The binder covers the substrate cleft of bacterial dihydrofolate reductase: a largely hydrophobic hollow with an aspartate inside and a rim of loops and helices bearing prolines and positively charged side chains.

Target sequence: MIGLVWAQASNGVIGRDGTLPWHLPEDLKHFRTLTAGTTVLMGRRTWESLPPRFRPLPGRRNLVLSRSQQEGVETFPDLRQALAVASGDVWVIGGAAVYQAALPFADRIVVTEIREAFEGDTRAPELRRPPDSVGDWQESSTGLHYRFLNWDGHSAEKAP

The starting design, a 75-residue minibinder: MEEEEGFTLAEMLANRLFALVLMEALDNYLAGRDPSFVEEFLKSLSPEEKEEIKEFIRYYYPDSDDVKRLLELLN

Predicted starting complex, target first:
């Protein structure tokens, strides 16, 4: 199974290379649960956004897309090569270019939608159909409002 | 992390992946596993950074005896 997972503001902002303009503990816990024990796939900038001591992500097989070899991690020049060696569940965790490239392969897309709008320079990929499931709006301990959206079985990007 | 050397700890705590690794390490520490990562990281912090981590811990973790002991490492 190949899945994409991100959080976005109502205006489509997903942040900037690993930094988010919000704090949402419920999303972090959801993300941890979803990806635990799986393979995670990320771009070089996302990998490099972490201090060396904070990488690789523990309890997960880490795959990085980069044309140059990255020390201490499995590195692939493109998405197809990374997917060819992955087994079990794979979660694409960013950044924006990698989400866009992975859409044609997605079996599942999981999105945390934040009702509030934020300024940012990185946006979610455009999805062509509505989600298959829409959770109820919930209020975070931070005062933000969020809900979980899910696309399954049919890539939201696959156009006829 | 050369491109992120200008980020403060507060900004890094908003990094979803950084926060994930920190929470995994804190969970391990609270369960009695792999304490050295947490102890070494916390000892490297300035007083201001220690206050930022205390706020993160209080925000994400329940008030328990184990969490109180963890907060003592930041004093």
């Amino acid at each position: 199974m190949i899945g994409l997972v991100w959080a976005q503001a109502s205006n489509g902002v997903i942040g900037r290379d690993g930094t988010l303009p919000w704090h949402l503990p419920e999303d972090l816990k959801h993300f941890r649960t979803l990806t635990a024990g799986t393979t995670v796939l990320m771009g070089r900038r996302t990998w490099e956004s972490l201090p060396p001591r904070f990488r690789p992500l523990p309890g997960r097989r880490n795959l990085v897309l980069s044309r140059s070899q990255q020390e201490g991690v499995e590195t692939f020049p493109d998405l197809r090569q990374a997917l060819a060696v992955a087994s079990g569940d794979v979660w694409v965790i960013g950044g924006a270019a990698v989400y866009q490239a992975a859409l044609p392969f997605a079996d599942r897309i999981v999105v945390t939608e934040i009702r509030e709008a934020f300024e940012g320079d990185t946006r979610a990929p455009e999805l062509r159909r509505p989600p298959d499931s829409v959770g109820d709006w919930q209020e975070s301990s931070t005062g933000l409002h969020y809900r979980f959206l899910n696309w399954d079985g049919h890539s939201a990007e696959k156009a006829p | 992390m050369e491109e992120e050397e200008g980020f403060t700890l507060a900004e890094m705590l908003a990094n979803r992946l950084f926060a994930l690794v920190l929470m995994e390490a804190l969970d391990n520490y609270l369960a009695g596993r792999d304490p050295s990562f947490v102890e070494e990281f916390l000892k490297s912090l300035s007083p201001e950074e220690k206050e930022e981590i205390k706020e993160f811990i209080r925000y994400y973790y329940p008030d328990s005896d184990d969490v109180k002991r963890l907060l003592e490492l930041l004093n």

The binder's second helix lies in the cleft. Its R16 pairs with target D27, its L17, F18 and L20 meet hydrophobic side chains, and its E24 and D27 form salt bridges with target arginines. Helices 3 and 4 rest on the rim. Structures and outcomes here are computed rather than measured, with each change in binding reflecting how a prediction model rates the interface.

## Round 1: E5Q/V21A

E5Q/V21A is expected to enhance affinity, and both substitutions are kept. In the binder's opening loop, E5 has no steady partner, whereas Q5 rests on target P51. In helix 2, V21 touches target F54, L57 and P58, while A21 reaches only F54. Binder F7 and L22 also gain contacts with target T19 and F54, respectively. A smaller side chain may let the helix settle differently, but either substitution could be responsible.

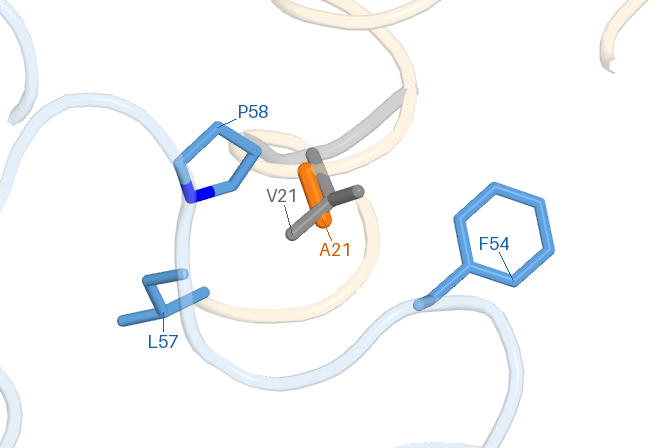
V21A beside target F54, L57 and P58, with the old side chain in gray, the new one in orange and target residues in blue. Throughout, dashed lines are the polar contacts of just the one model drawn; the text goes by what most predictions agree on, which may be fewer bonds.

## Round 2: L22H/Y60M

Predicted affinity falls sharply with L22H/Y60M. Beforehand, L22 in helix 2 leans on target F54, and Y60 in helix 4 covers target P25, L28 and K29. The variant cannot be placed reliably on the target, so its contacts are unknown. Adding polarity near one patch and removing a ring from the other could both hurt.

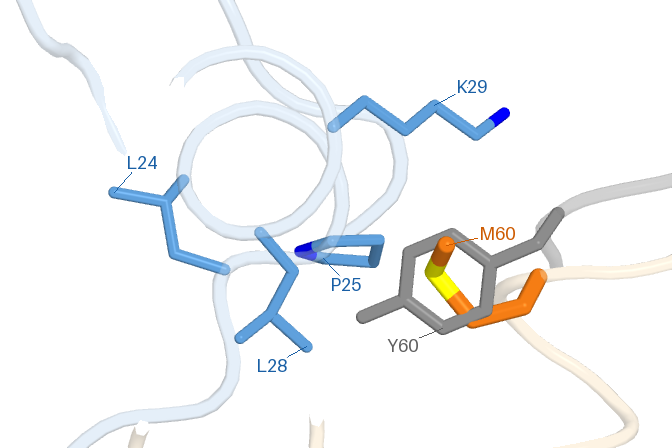
Y60M with target L24, P25, L28 and K29.

## Round 3: E24R

E24R ranks far worse than the best design so far. The glutamate, in helix 2, forms salt bridges with target R32 and R60 and touches P58. With arginine there, the binder's placement becomes uncertain. The likely cause is repulsion, since a positive charge now occupies a site facing two others.

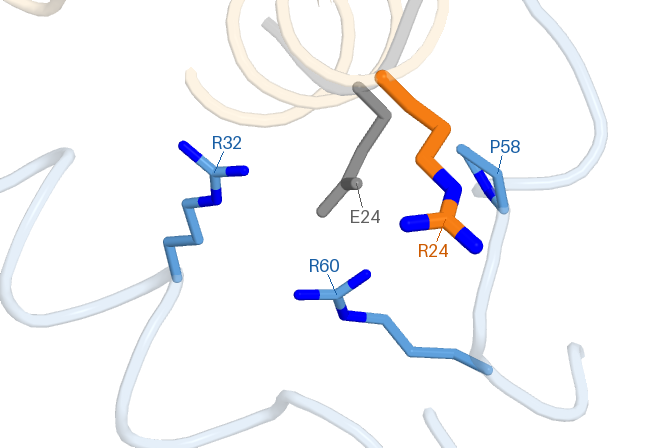
E24R near target R32, P58 and R60.

## Round 4: F41W

F41W is inferior by the score. In helix 3, F41 sits against target F54, and tryptophan extends that contact to R53. Meanwhile, binder L22 loses its own contact with F54. The larger ring may crowd a patch that several binder side chains share.

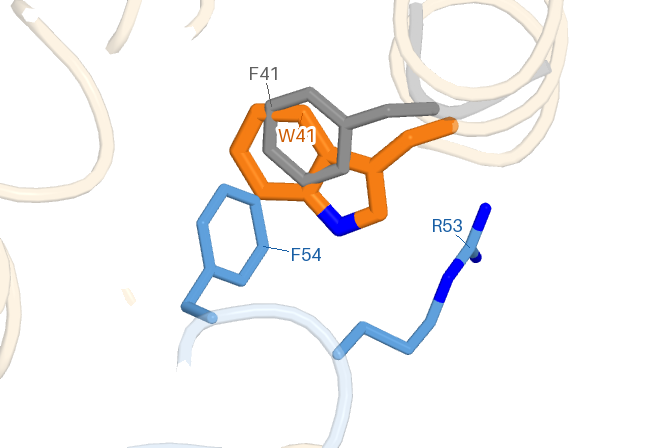
F41W alongside target R53 and F54.

## Round 5: E24Q

E24Q is expected to reduce affinity. Glutamine still touches target P58, but the salt bridges to R32 and R60 are gone. Because glutamine has nearly the shape of glutamate without its charge, this result and round 3 together suggest that the negative charge itself matters.

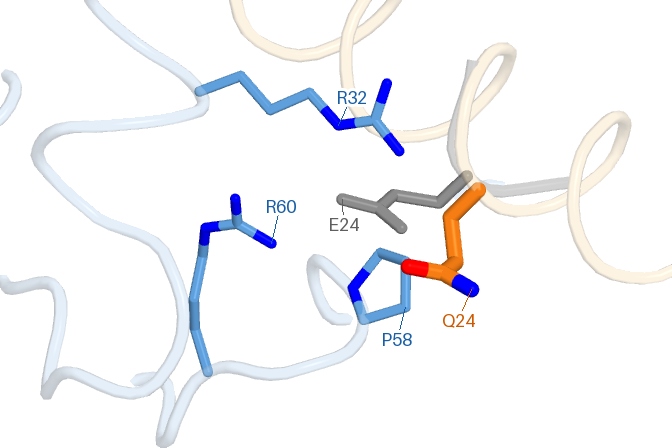
E24Q with the target's R32, P58 and R60.

## Round 6: L13A

L13A brings a large drop in predicted affinity. L13, in helix 1, only grazes target H23, while alanine sits against it. Contacts shift elsewhere too: binder A14 gains target T19, L17 gains T46, and N15 hydrogen bonds to the S49 backbone, while binder F7 and M12 lose target T19 and P51. These exchanges suggest a rearrangement but do not clearly explain so large a drop.

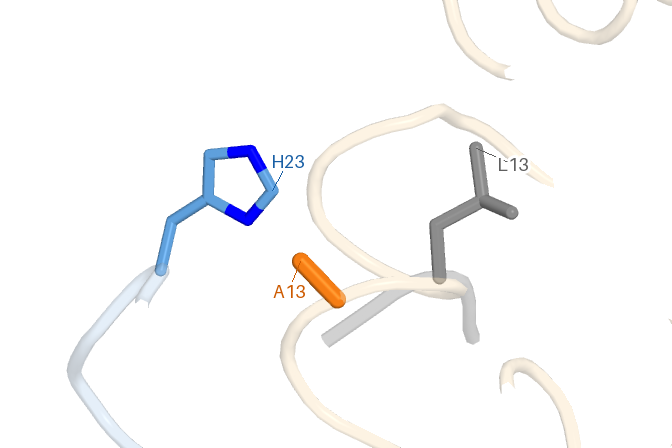
L13A next to target H23.

## Round 7: F18I

With F18I, the design ranks far worse. Either side chain at this helix 2 position touches target P51 and F54, but binder F37 loses F54 after the substitution. A flat ring may organize this hydrophobic cluster in a way that branched isoleucine cannot.

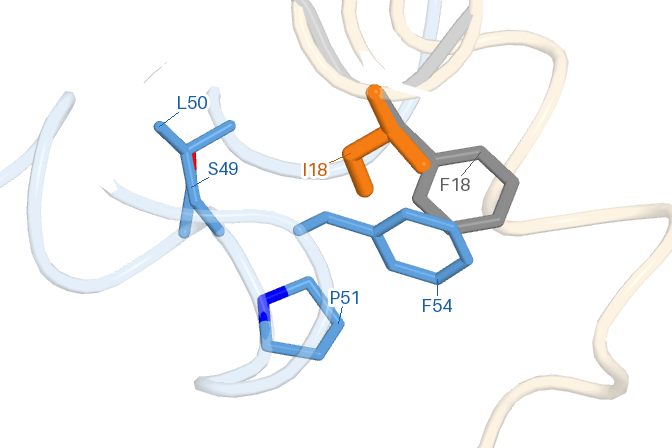
F18I among target S49, L50, P51 and F54.

## Round 8: D27L/F37E

D27L/F37E is expected to reduce affinity greatly. Binder D27, in helix 2, gives up a salt bridge with target R32, which leucine scarcely reaches. In helix 3, F37 lies against target R53 and F54, whereas glutamate finds no lasting partner, even with that arginine nearby. Either loss could account for the result.

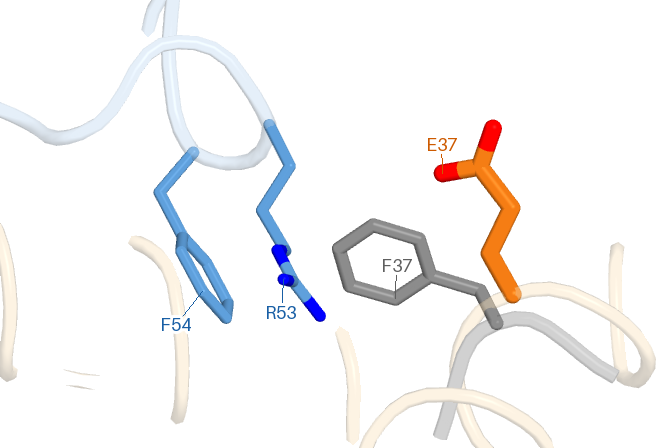
F37E shown with target R53 and F54.

## Round 9: F41D/F56V

F41D/F56V is far inferior by the score. Binder D41 gains a salt bridge with target R53 but gives up the ring's contact with F54. In helix 4, F56 touches target L28, while valine makes no steady contact. The new charge pair apparently cannot make up for removing both aromatic side chains.

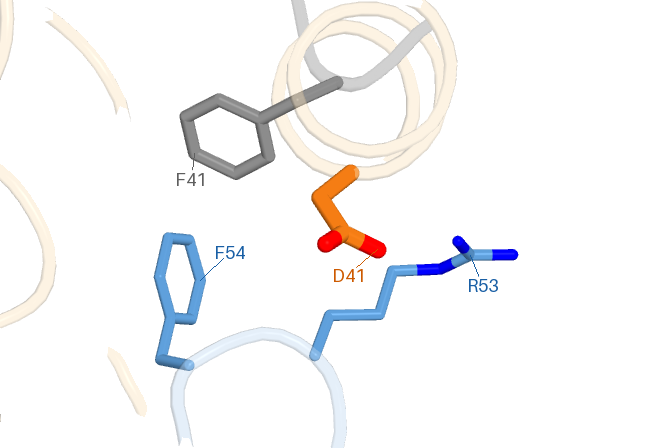
F41D beside the target's R53 and F54.

## Round 10: R16N/A19F

Predicted affinity falls steeply for R16N/A19F, both in helix 2. R16 lies against target W6 and F31 and pairs with D27; the shorter, neutral asparagine instead touches target L20 and L28. Binder F19 keeps alanine's contact with target L28 and adds H23, while binder L22 loses target F54. Losing the salt bridge is a plausible cause, though the added bulk may contribute.

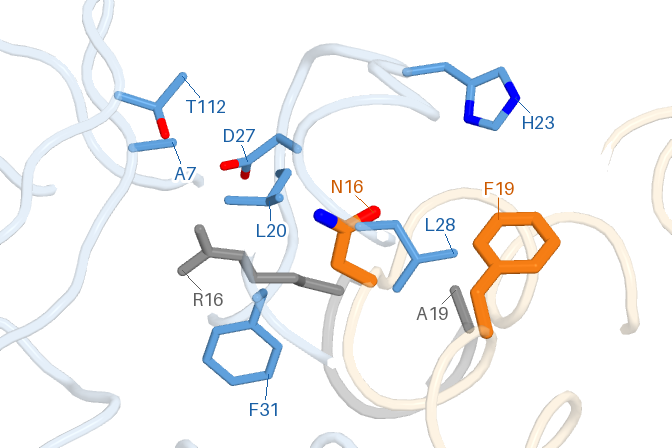
R16N and A19F amid target residues including L20, H23, D27, L28 and F31.

## Round 11: Q5G/R16A

Q5G/R16A ranks worse. Glycine drops the contact that Q5 makes with target P51, and A16 touches only target L20 in place of W6, F31 and D27. Alanine can match neither arginine's reach nor its charge, which probably matters in this pocket, although the paired substitution again prevents a clean verdict.

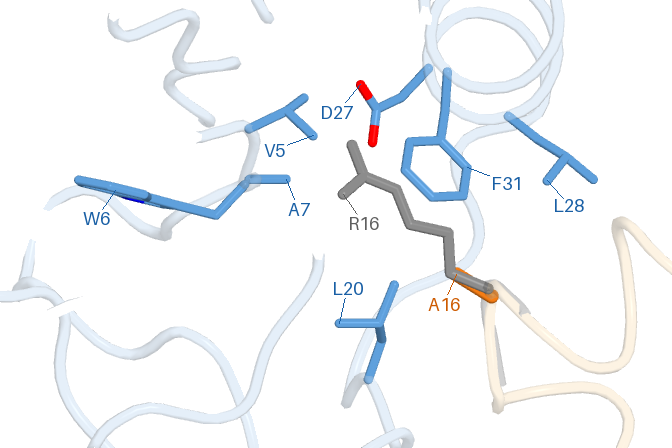
R16A with target residues including W6, L20, D27 and F31.

## Round 12: Y59E

Predicted affinity rises with Y59E, which joins the best design so far. The tyrosine, in helix 4, touches only target P25. Glutamate keeps that contact and also rests against target H23, forming a hydrogen bond with it. Elsewhere, binder M1 gains target P51 and binder F7 loses T19. A polar partner for the histidine is a reasonable explanation for the gain.

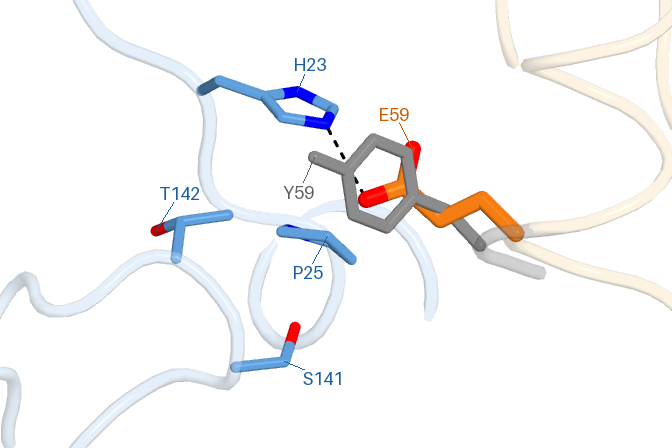
Y59E near target H23, P25, S141 and T142.

## Round 13: Q5G/L17T

Q5G/L17T leaves predicted affinity about the same and is not kept. By now Q5 both touches target P51 and hydrogen bonds to the L50 backbone; glycine does neither, and binder M1 also leaves P51. Binder T17 retains leucine's contacts with target L50 and L57 but exchanges F31 and I93 for T46. Both positions seem to have some tolerance, unless the effects offset each other.

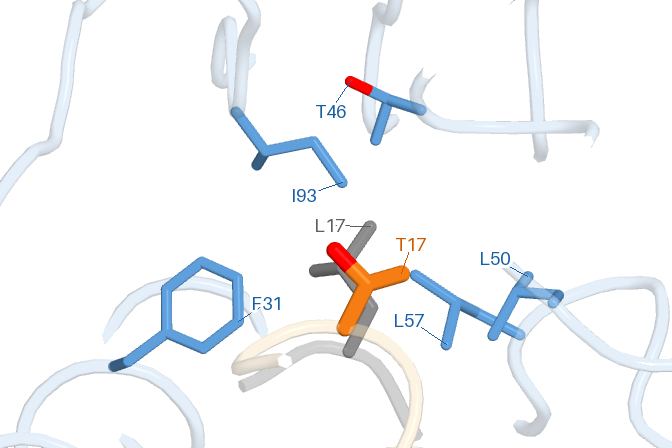
L17T among target F31, T46, L50, L57 and I93.

## Round 14: L17W/L20Y

L17W/L20Y ranks far worse. Binder W17 trades target L57 for T46 and hydrogen bonds to the I93 backbone. Binder Y20 trades target F31 for L57 and hydrogen bonds to R60, while binder Y60 loses target K29. Two large rings on helix 2 may be more than the cleft comfortably holds, despite the added hydrogen bonds.

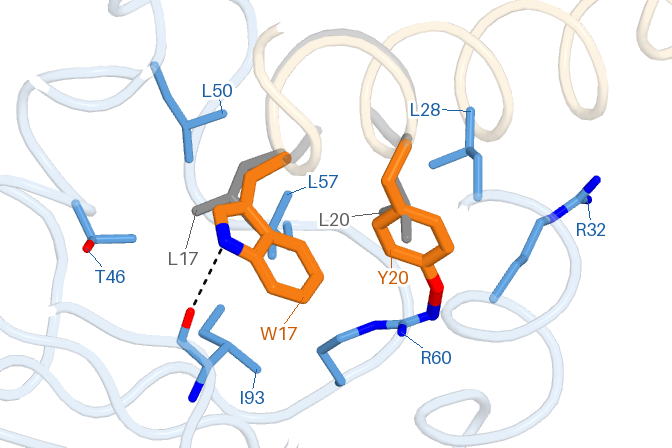
L17W and L20Y with target residues including R32, T46, L50, L57, R60 and I93.

## Round 15: F7K/A14R

F7K/A14R is superior by the score, and both substitutions carry forward. In the opening loop, F7 only brushes target D17, whereas lysine hydrogen bonds to its backbone and touches T19. In helix 1, R14 preserves alanine's backbone hydrogen bond with target L20 and also lies against that residue. Long, flexible side chains with polar tips appear to suit this target loop, though their contributions cannot be separated.

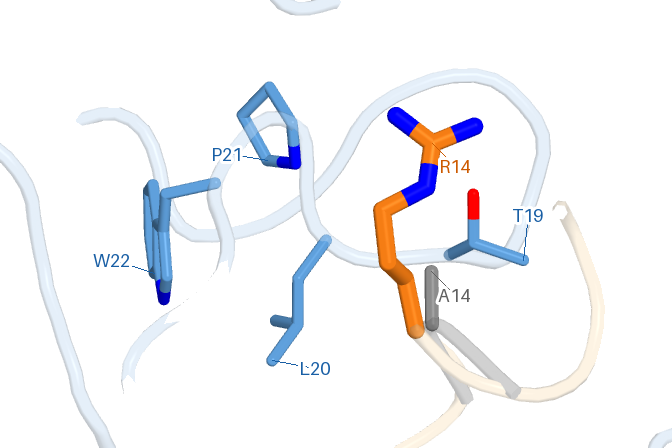
A14R alongside target T19, L20, P21 and W22.

## Round 16: E4Y/Y60F

E4Y/Y60F ranks about level with the best design so far, which stays in place. In the opening loop, E4 skims target P51 and P52, while Y4 settles on P51. Binder E3 gains P51 and a salt bridge with target R53, as binder M1 and Q5 lose their contacts. F60 keeps tyrosine's contacts with target P25, L28 and K29, suggesting that the hydroxyl is dispensable.

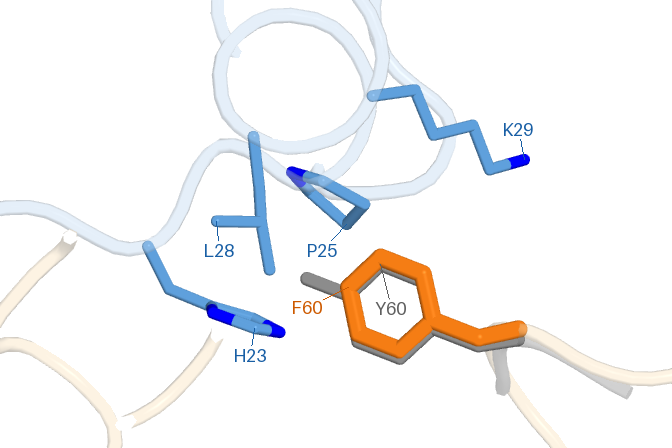
Y60F beside target H23, P25, L28 and K29.

## Round 17: F18V/Y60W

A large loss of affinity is predicted for F18V/Y60W. Binder V18 keeps target F54 but no longer reaches P51, and binder M1 and Q5 lose their hold on that target loop too. W60 still covers target P25, L28 and K29. The result echoes F18I and points toward the missing ring, although tryptophan's bulk may also carry a cost.

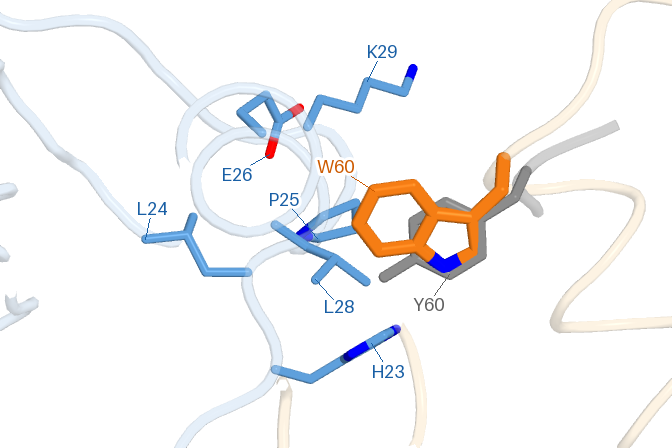
Y60W with target residues including P25, L28 and K29.

## Round 18: A21V/E59D

A21V/E59D is inferior by the score. Restoring valine adds target L57 to the F54 contact. The shorter D59 loses the hydrogen bond to target H23 and only grazes P25 and S141. Binder R14, M23 and E24 gain contacts, while Y60 loses target K29. Aspartate may lack the necessary reach, but the valine also reverses part of round 1, so the cause is uncertain.

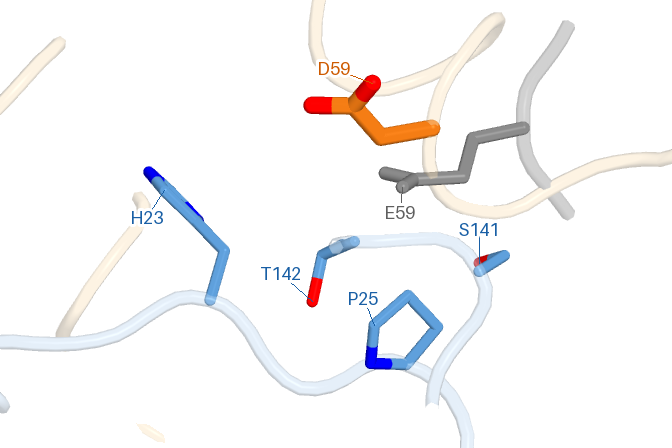
E59D near the target's H23, P25, S141 and T142.

## Round 19: A25S

Predicted affinity is essentially unchanged by A25S, and the substitution is not kept. In helix 2, A25 has no consistent target contact, and serine only just reaches target F54. The position probably lies too near the edge of the interface for so small a change to matter.

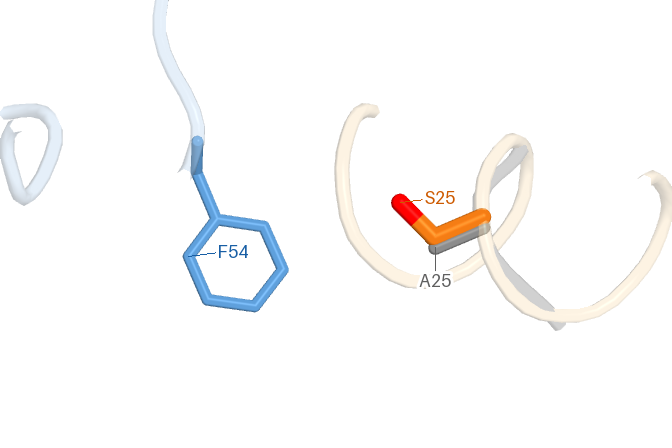
A25S next to target F54.

## The final design

The best design overall comes from round 15 and carries E5Q/F7K/A14R/V21A/Y59E. It ranks far better than the starting design, and its interface is predicted with confidence.

Final sequence: MEEEQGKTLAEMLRNRLFALALMEALDNYLAGRDPSFVEEFLKSLSPEEKEEIKEFIREYYPDSDDVKRLLELLN

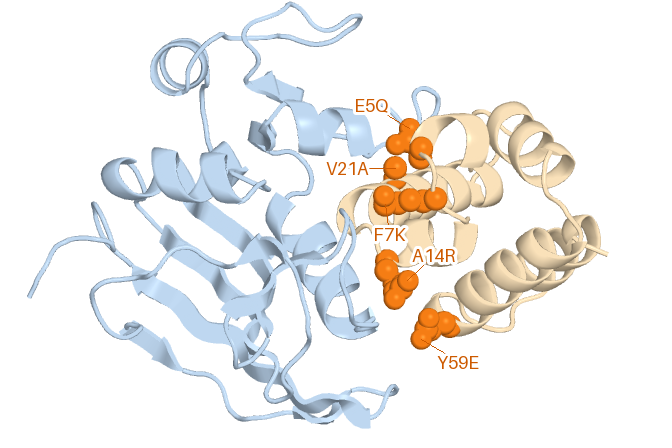
The whole final complex, with the target in pale blue, the binder in pale orange and side chains that differ from the start as orange spheres.

## What this target wants from a binder

The predictions favor a helix that matches the cleft's charges and covers its hydrophobic walls. That means arginine at binder position 16 for target D27 and, most clearly, glutamate at 24 for target R32 and R60, with binder D27 also pairing with R32. Between them, leucines at binder positions 17 and 20 meet target F31, and a small alanine at 21 accompanies the better-ranked designs.

On the rim, the predictions favor phenylalanines at binder positions 18, 37 and 41 around target F54, with the most direct evidence at 18 and 41. Binder F56 and a tyrosine or phenylalanine at 60 cover target L28, while glutamate at 59 reaches target H23. Lysine at 7 and arginine at 14, favored as a pair, engage the target loop from D17 to L20.

The variants that rank worse argue against neutralizing or reversing the paired charges, replacing the rim's aromatic rings with branched or acidic side chains, and shortening binder L13 to alanine. They also caution against extra bulk at binder position 41, or at 17 and 20 together, where predicted affinity falls even as new contacts form.